Antibody Fv design against the Nop domain of Prp31

The target is the Nop domain of Xenopus laevis Prp31, a protein of the spliceosome's U4/U6 small nuclear ribonucleoprotein.

Target sequence: IAPNLSIIVGASTAAKIMGIAGGLTNLSKMPACNVMLLGAQRKTLTGFSSTSVLPHTGYIYHSEIVQSLPSDLHRKAARLVSAKCTLASRVDSFHENPEGKIGYDLKEEIERKFDKWQE

Starting Fv: VH: EVQLVQSGAEVKKPGESLKISCKGSGYSFTSYSIGWVRQMPGKGLEWMGIIKIADSDTRYSPSFQGQVTISADKSITTAYLQWSSLKASDTAMYYCARGIIAIGLDYWGQGTLVTVSS VL: DIVMTQTPLSSPVTLGQPASISCRSSQSLVNSIGFTMLSWLQQRPGQPPRLLIYDASTRFSGVPDRFSGSGAGTDFTLKISRVEAEDVGVYYCMQFLEAPYTFGGGTKVEIK

A model of the two together, with the target as the first chain:
């Protein structure tokens, strides 16, 4: 359970990145740049392919909070959100704020920066 | 945005009491700690103590135990550092900082200069 | 108490050149779940400290990537890859493993 992380990226994305990282503690020890890449896909050829996955786009890039922005800001947003996820996952690893209020504060910081980017 | 705004500079005489303040805004005040740090003129940083706002759990550096009182008022999102009887050696800059056990002291107030002289 | 020892005391640096600051703790700063409870702070002249690095190597939000932290156990390093004029100030390491929390003595970075 990771209430602060889940508030930032949603329960689905939180579960995915914790799963691929090998648990909450492992996730919390990863550099933000590595967290950003969790779930990054490569093309898979099975005789042929009609689609390609954008390079360096993991679960956080595809999360609702990042996708809510215009596409030209998605990578910048993914970097910011990943840095805040590192903070939130450390808070959750220490069981420091089980109500998730720190997660709400971090999400508000993200949203204020998103607003400034679009001014 | 996260802000810690401290009360203004103080000029006091030895033996007087003093209570300085640190008002937090832009975040969930009760979800964090507030730490106090002394910086004597021309010197480095010294941790004085910390209060966990949610339950008022307060810890002091042994160097400051019994010398100061750390407290908070949740209703006005303010932490306090208090002396019952100032000494000339208390002349210093005093900073408050927001604490998260997982990270340390992340956002800092502007400081309160306390001058104690005859 | 955990003693934090910083070297050098002063680091005059030419603009655009790297700076390197060392911090040594009297005991390991790794806690029971594997986090390194070491932070780096910057104090510009006349300003309060600000957090640069936590967990020995993780940059805090808004800190430029020219700042990097490294080290494990008891030996830690803060590096500035290309010193800018705004980087002048005193840098402190701080342990947050156990009370009383303690700081290094500080390293002054200045332009020569």
């Amino acid at each position: 359970i990771a209430p602060n992380l889940s508030i930032i990226v949603g329960a689905s994305t939180a579960a995915k990145i914790m799963g691929i990282a090998g648990g909450l503690t492992n996730l919390s020890k990863m550099p933000a740049c590595n967290v950003m890449l969790l779930g990054a896909q490569r093309k898979t050829l099975t005789g042929f392919s009609s689609t390609s996955v954008l390079p360096h786009t993991g679960y956080i890039y595809h999360s609702e909070i990042v996708q809510s922005l215009p596409s030209d800001l998605h990578r910048k947003a993914a970097r910011l959100v990943s840095a805040k996820c590192t903070l939130a996952s450390r808070v959750d690893s220490f069981h420091e704020n089980p109500e998730g209020k720190i997660g709400y504060d971090l999400k508000e910081e993200i949203e204020r920066k998103f607003d400034k980017w679009q001014e | 945005e996260v802000q810690l705004v401290q009360s203004g500079a103080e000029v006091k005489k030895p033996g007087e009491s003093l209570k300085i303040s640190c008002k937090g805004s832009g975040y969930s005040f009760t979800s964090y700690s507030i730490g106090w740090v002394r910086q004597m003129p021309g010197k480095g940083l010294e941790w004085m103590g910390i209060i966990k706002i949610a339950d008022s759990d307060t810890r002091y550096s042994p160097s400051f135990q019994g010398q100061v009182t750390i407290s908070a008022d949740k209703s006005i999102t303010t932490a306090y550092l208090q002396w019952s009887s100032l000494k000339a050696s208390d002349t210093a800059m005093y900073y408050c900082a927001r604490g998260i056990i997982a990270i340390g002291l992340d956002y800092w107030g502007q400081g309160t200069l306390v001058t104690v002289s005859s | 108490d955990i003693v934090m020892t910083q070297t050098p005391l002063s680091s005059p640096v030419t603009l655009g050149q790297p700076a390197s600051i060392s911090c040594r703790s009297s005991q390991s700063l790794v806690n029971s779940i594997g986090f390194t409870m070491l932070s780096w702070l910057q104090q510009r002249p006349g300003q309060p400290p600000r957090l640069l690095i936590y967990d020995a190597s993780t940059r805090f939000s808004g800190v430029p990537d020219r700042f990097s932290g490294s080290g494990a156990g008891t030996d830690f390093t803060l590096k500035i890859s290309r010193v800018e004029a705004e980087d002048v100030g005193v840098y402190y390491c701080m342990q947050f493993l156990e009370a009383p929390y303690t700081f290094g003595g500080g390293t002054k970075v200045e332009i020569k």

Every structure and outcome here is computed, not measured. Numbering is sequential along each chain. Binder residues are marked heavy or light; all others are the target's.

The starting design sits against a largely helical surface. In CDR-H3, the backbone of heavy Ile101 and Ala102 hydrogen-bonds to target Glu96, and heavy Ala102 also bonds to target Arg90. Light Asp55 forms a salt bridge with that arginine, while light Phe35 and Met37 rest against target Phe94. In CDR-H1, heavy Ser28 and Tyr32 hydrogen-bond to target Asp105.

Round 1. Light Thr58Leu, in CDR-L2, is predicted to strengthen binding. The threonine only grazes target Thr86, whereas the leucine lies against target Lys29 and Pro31. A larger nonpolar side chain probably suits the proline ring and the lysine's hydrocarbon stem. The change is carried forward.

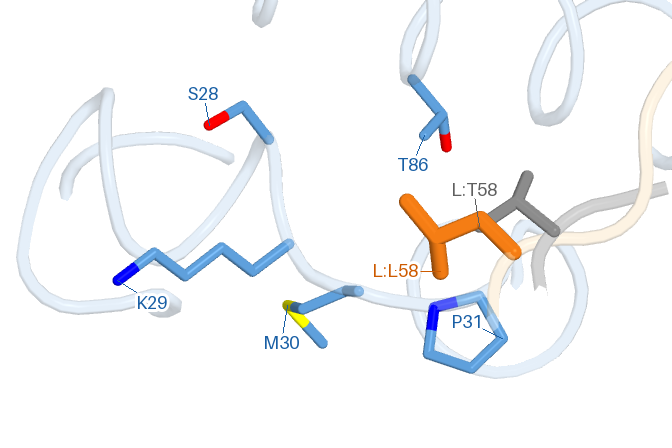
Light Thr58Leu near target Lys29, Pro31 and Thr86, with the old side chain gray, the new one orange and target residues blue. Only one of the repeated predictions is pictured each time, with dashes for its possible hydrogen bonds; the text goes by what most predictions agree on, which may be fewer bonds.

Round 2. Heavy Ile101Leu with light Glu98Gly leaves predicted binding about the same. Heavy Leu101 keeps the backbone bond to target Glu96 and adds packing against Phe94, while light position 98, in CDR-L3, has no lasting contact either way. Gains and losses elsewhere may cancel. Neither change is kept.

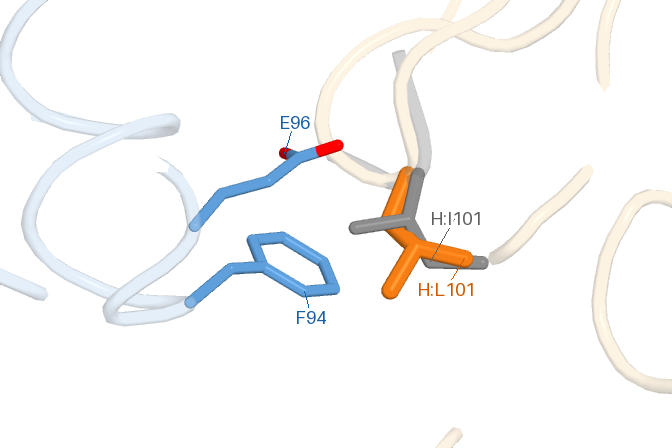
Heavy Ile101Leu beside target Phe94 and Glu96.

Round 3. Heavy Tyr27Glu and Ser28Phe, both in CDR-H1, are predicted to weaken binding. The phenylalanine reaches target Lys101 and Tyr104, but the serine's backbone bond to Asp105 disappears, and the glutamate finds no stable partner. The lost bond, or a negative charge near target Asp105, could be responsible. The pair is dropped.

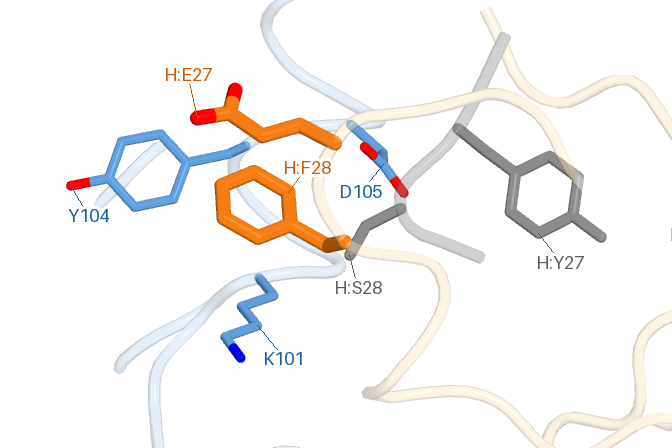
Heavy Tyr27Glu and Ser28Phe with target Lys101, Tyr104 and Asp105.

Round 4. Light Asn31Tyr, in CDR-L1, is predicted to weaken binding greatly and is discarded. The asparagine merely brushes target Phe94, yet with tyrosine the Fv cannot be placed reliably. The contacts do not explain this; perhaps the ring disturbs the loop's shape.

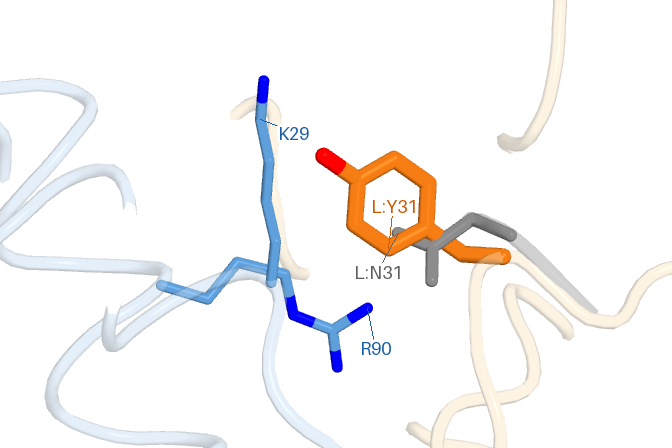
Light Asn31Tyr near target Lys29 and Arg90, with the old binder laid onto the new pose.

Round 5. With heavy Ile101Leu and light Ile33Lys, binding is predicted to strengthen. The leucine meets target Phe94 and retains the backbone bond to Glu96. Light Ile33 makes only glancing contacts in the best design so far, whereas the lysine bonds through its backbone to target Lys29 and also hydrogen-bonds to the backbone of Ser93. Round 2 hints that the lysine matters more, but neither change is tested alone. Both are kept.

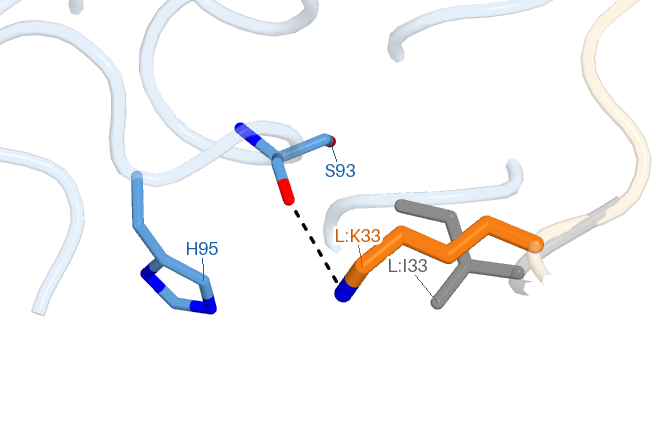
Light Ile33Lys beside target Ser93 and His95.

Round 6. Heavy Ser31Ala and Ile100Leu make little difference to predicted binding. The alanine settles against target Lys101, and the leucine covers Glu96 and Ile102 as the similarly sized isoleucine does. Elsewhere, heavy Glu1 gains a salt bridge to target Lys116 while light Ser61 loses its bond to target Lys84. The best design so far stands.

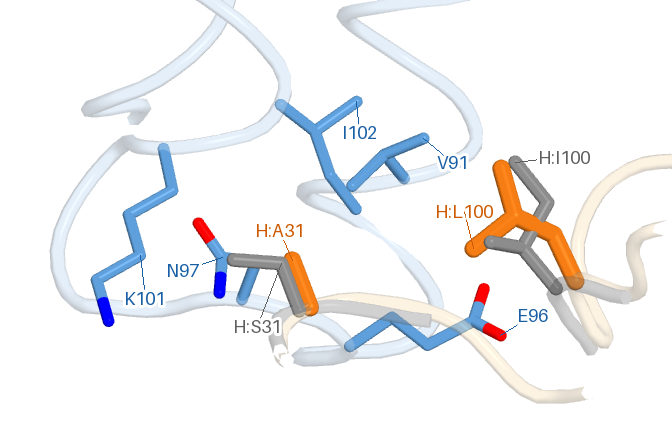
Heavy Ser31Ala and Ile100Leu with target Glu96, Lys101 and Ile102.

Round 7. Light Phe96His, in CDR-L3, leaves predicted binding essentially unchanged. Neither ring makes sustained contact with the target, which probably explains the indifference. The change is not adopted.

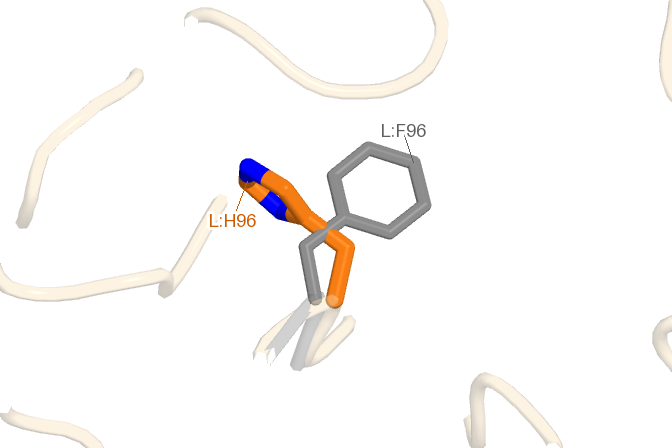
Light Phe96His, with no target residue close enough to draw.

Round 8. Together, heavy Ile103Ala and light Met37Phe are predicted to strengthen binding slightly. The alanine gives up most of the contact with target Leu87, while the phenylalanine takes over from methionine against Phe94, possibly a favorable aromatic pairing. Heavy Val2 and Tyr107 also engage target Glu109, although light Lys33 loses its bond to target Ser93. The gain cannot be assigned to either change, and both go forward.

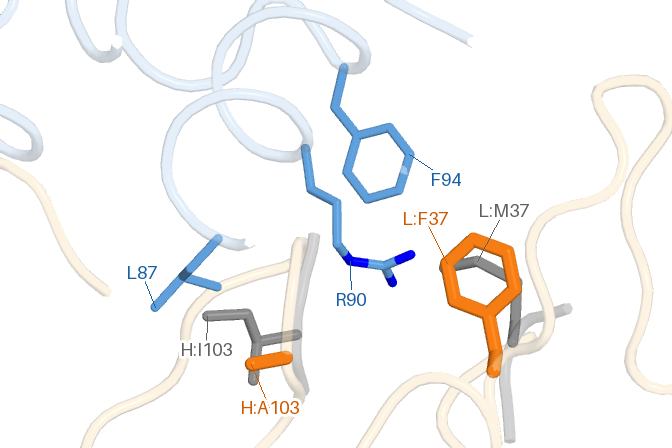
Heavy Ile103Ala and light Met37Phe with target Leu87, Arg90 and Phe94.

Round 9. Heavy Leu101Pro with light Phe37Leu is predicted to weaken binding. Both new side chains still touch target Phe94, but proline has no backbone NH, and the bond to target Glu96 vanishes. That loss or the missing aromatic ring may outweigh new hydrogen bonds from CDR-L1. Both changes are set aside.

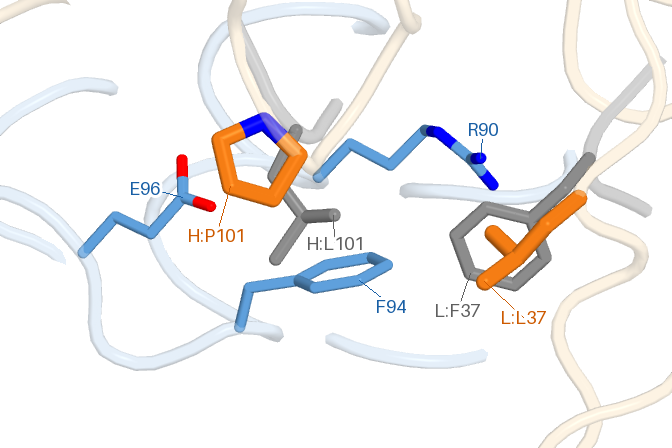
Heavy Leu101Pro and light Phe37Leu with target Arg90, Phe94 and Glu96.

Round 10. Light Phe35Val, in CDR-L1, weakens predicted binding. The phenylalanine spans target Thr25, Ser28, Lys29, Arg90 and Phe94, whereas valine reaches only Phe94. It seems too small to bridge these helices, so the phenylalanine stays.

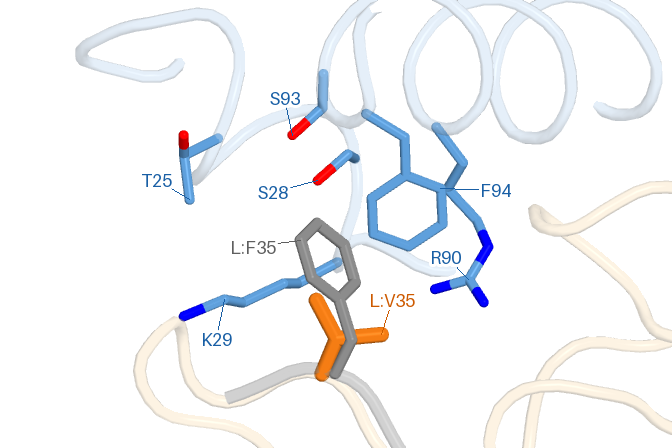
Light Phe35Val among target Thr25, Ser28, Lys29, Arg90 and Phe94.

Round 11. Combining heavy Tyr27Arg and light Leu58Met is predicted to weaken binding. The arginine forms a salt bridge with target Glu108, and the methionine spreads over Lys29, Met30 and Pro31. However, heavy Tyr32 loses its packing on target Ile102 and its bond to Asp105, which may cost more than the new contacts bring. Neither change is retained.

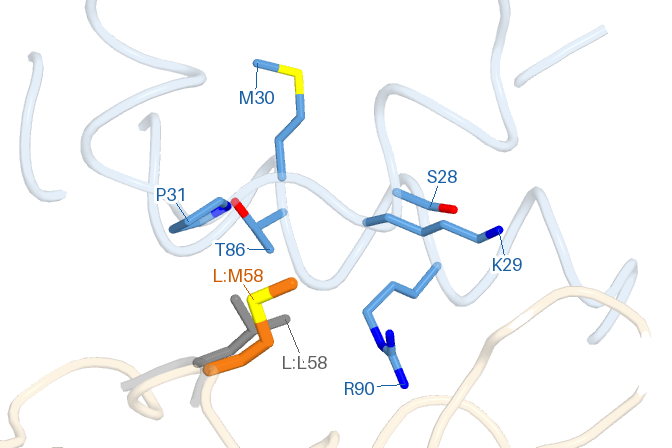
Light Leu58Met beside target Lys29, Met30 and Pro31.

Round 12. After heavy Ile100Tyr and Ala103Leu, predicted binding holds roughly level. Both larger CDR-H3 side chains reach target Leu87, but heavy Ala102 loses its packing against target Phe94, as do heavy Val2 and Tyr107 against target Glu109. The added bulk appears to trade one contact for another, and the pair is not kept.

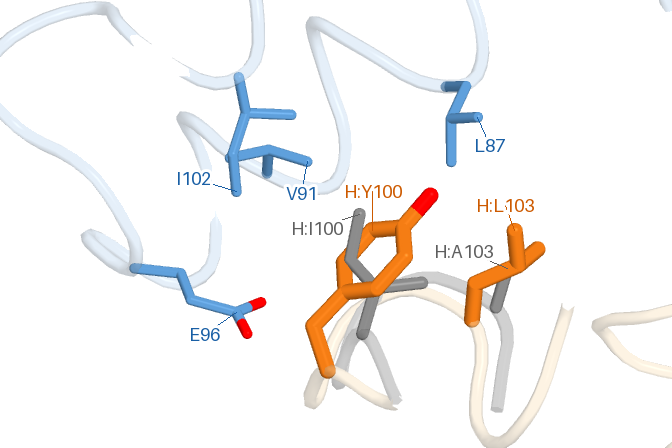
Heavy Ile100Tyr and Ala103Leu with target Leu87, Val91, Glu96 and Ile102.

Round 13. Heavy Tyr32Lys, in CDR-H1, is predicted to weaken binding sharply. The tyrosine lies against target Ile102 and Asp105 and hydrogen-bonds to the latter; with lysine, no trustworthy arrangement emerges. A charge complementary to the aspartate apparently cannot replace the ring and its hydroxyl. The tyrosine remains.

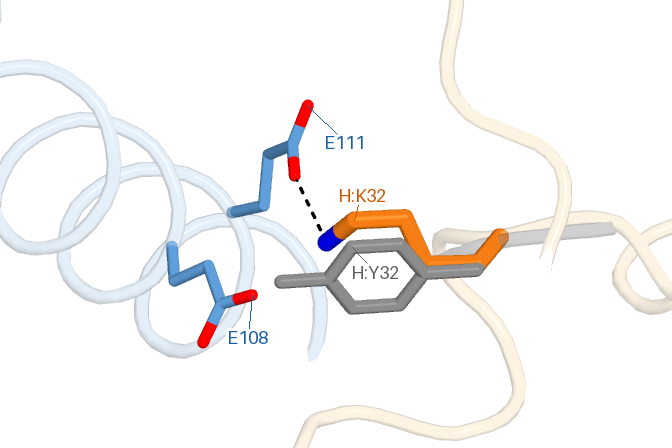
Heavy Tyr32Lys near target Glu108 and Glu111, with the old binder laid onto the new pose.

Round 14. Heavy Leu101Pro and light Leu58Asp are predicted to weaken binding and are dropped. Proline again forfeits the backbone bond to target Glu96. The aspartate exchanges nonpolar contact with target Pro31 for a salt bridge to Arg90, while heavy Ala102 loses its backbone bond to that arginine. Either change could account for the decline.

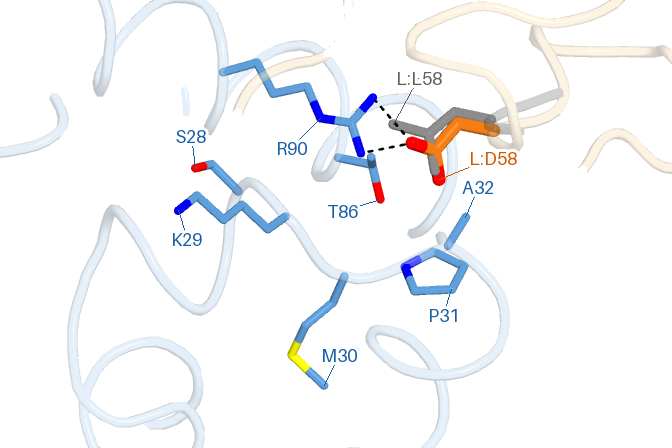
Light Leu58Asp near target Lys29, Pro31 and Arg90.

The best design overall comes from round 8 and carries heavy Ile101Leu and Ile103Ala with light Ile33Lys, Met37Phe and Thr58Leu. It is predicted to bind far more strongly than the start, with moderate confidence in the modelled interface.

Final Fv: VH: EVQLVQSGAEVKKPGESLKISCKGSGYSFTSYSIGWVRQMPGKGLEWMGIIKIADSDTRYSPSFQGQVTISADKSITTAYLQWSSLKASDTAMYYCARGILAAGLDYWGQGTLVTVSS VL: DIVMTQTPLSSPVTLGQPASISCRSSQSLVNSKGFTFLSWLQQRPGQPPRLLIYDASLRFSGVPDRFSGSGAGTDFTLKISRVEAEDVGVYYCMQFLEAPYTFGGGTKVEIK

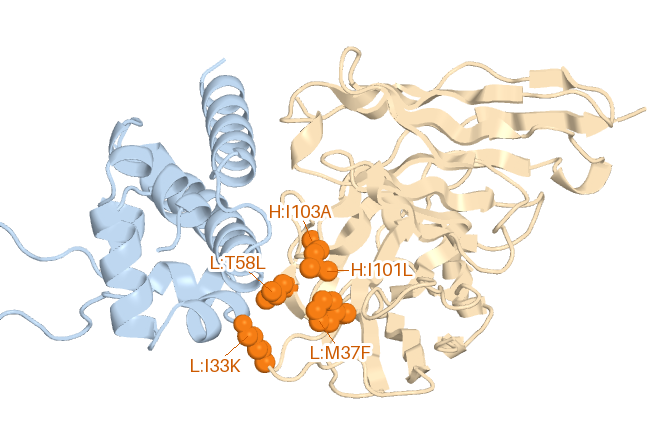
The final complex, with the target pale blue, the binder pale orange and side chains that differ from the start as orange spheres.

The predictions favor a binder centered on target Arg90, Phe94 and Glu96. That means a broad aromatic side chain at light 35, a nonpolar one such as phenylalanine at light 37, and intact backbone hydrogen bonds from heavy 101 and 102. Light Asp55 supplies a salt bridge, though it is never varied. Around this center, the predictions favor tyrosine at heavy 32 against target Ile102 and Asp105, leucine at light 58 against target Pro31, and probably lysine at light 33.

They disfavor tyrosine at light 31, valine at light 35 and lysine at heavy 32. Paired changes also caution against proline at heavy 101 and charged residues at heavy 27, and show no benefit from extra bulk at heavy 100 and 103. On this surface, preserving existing hydrogen bonds and packing appears to matter more than adding a salt bridge.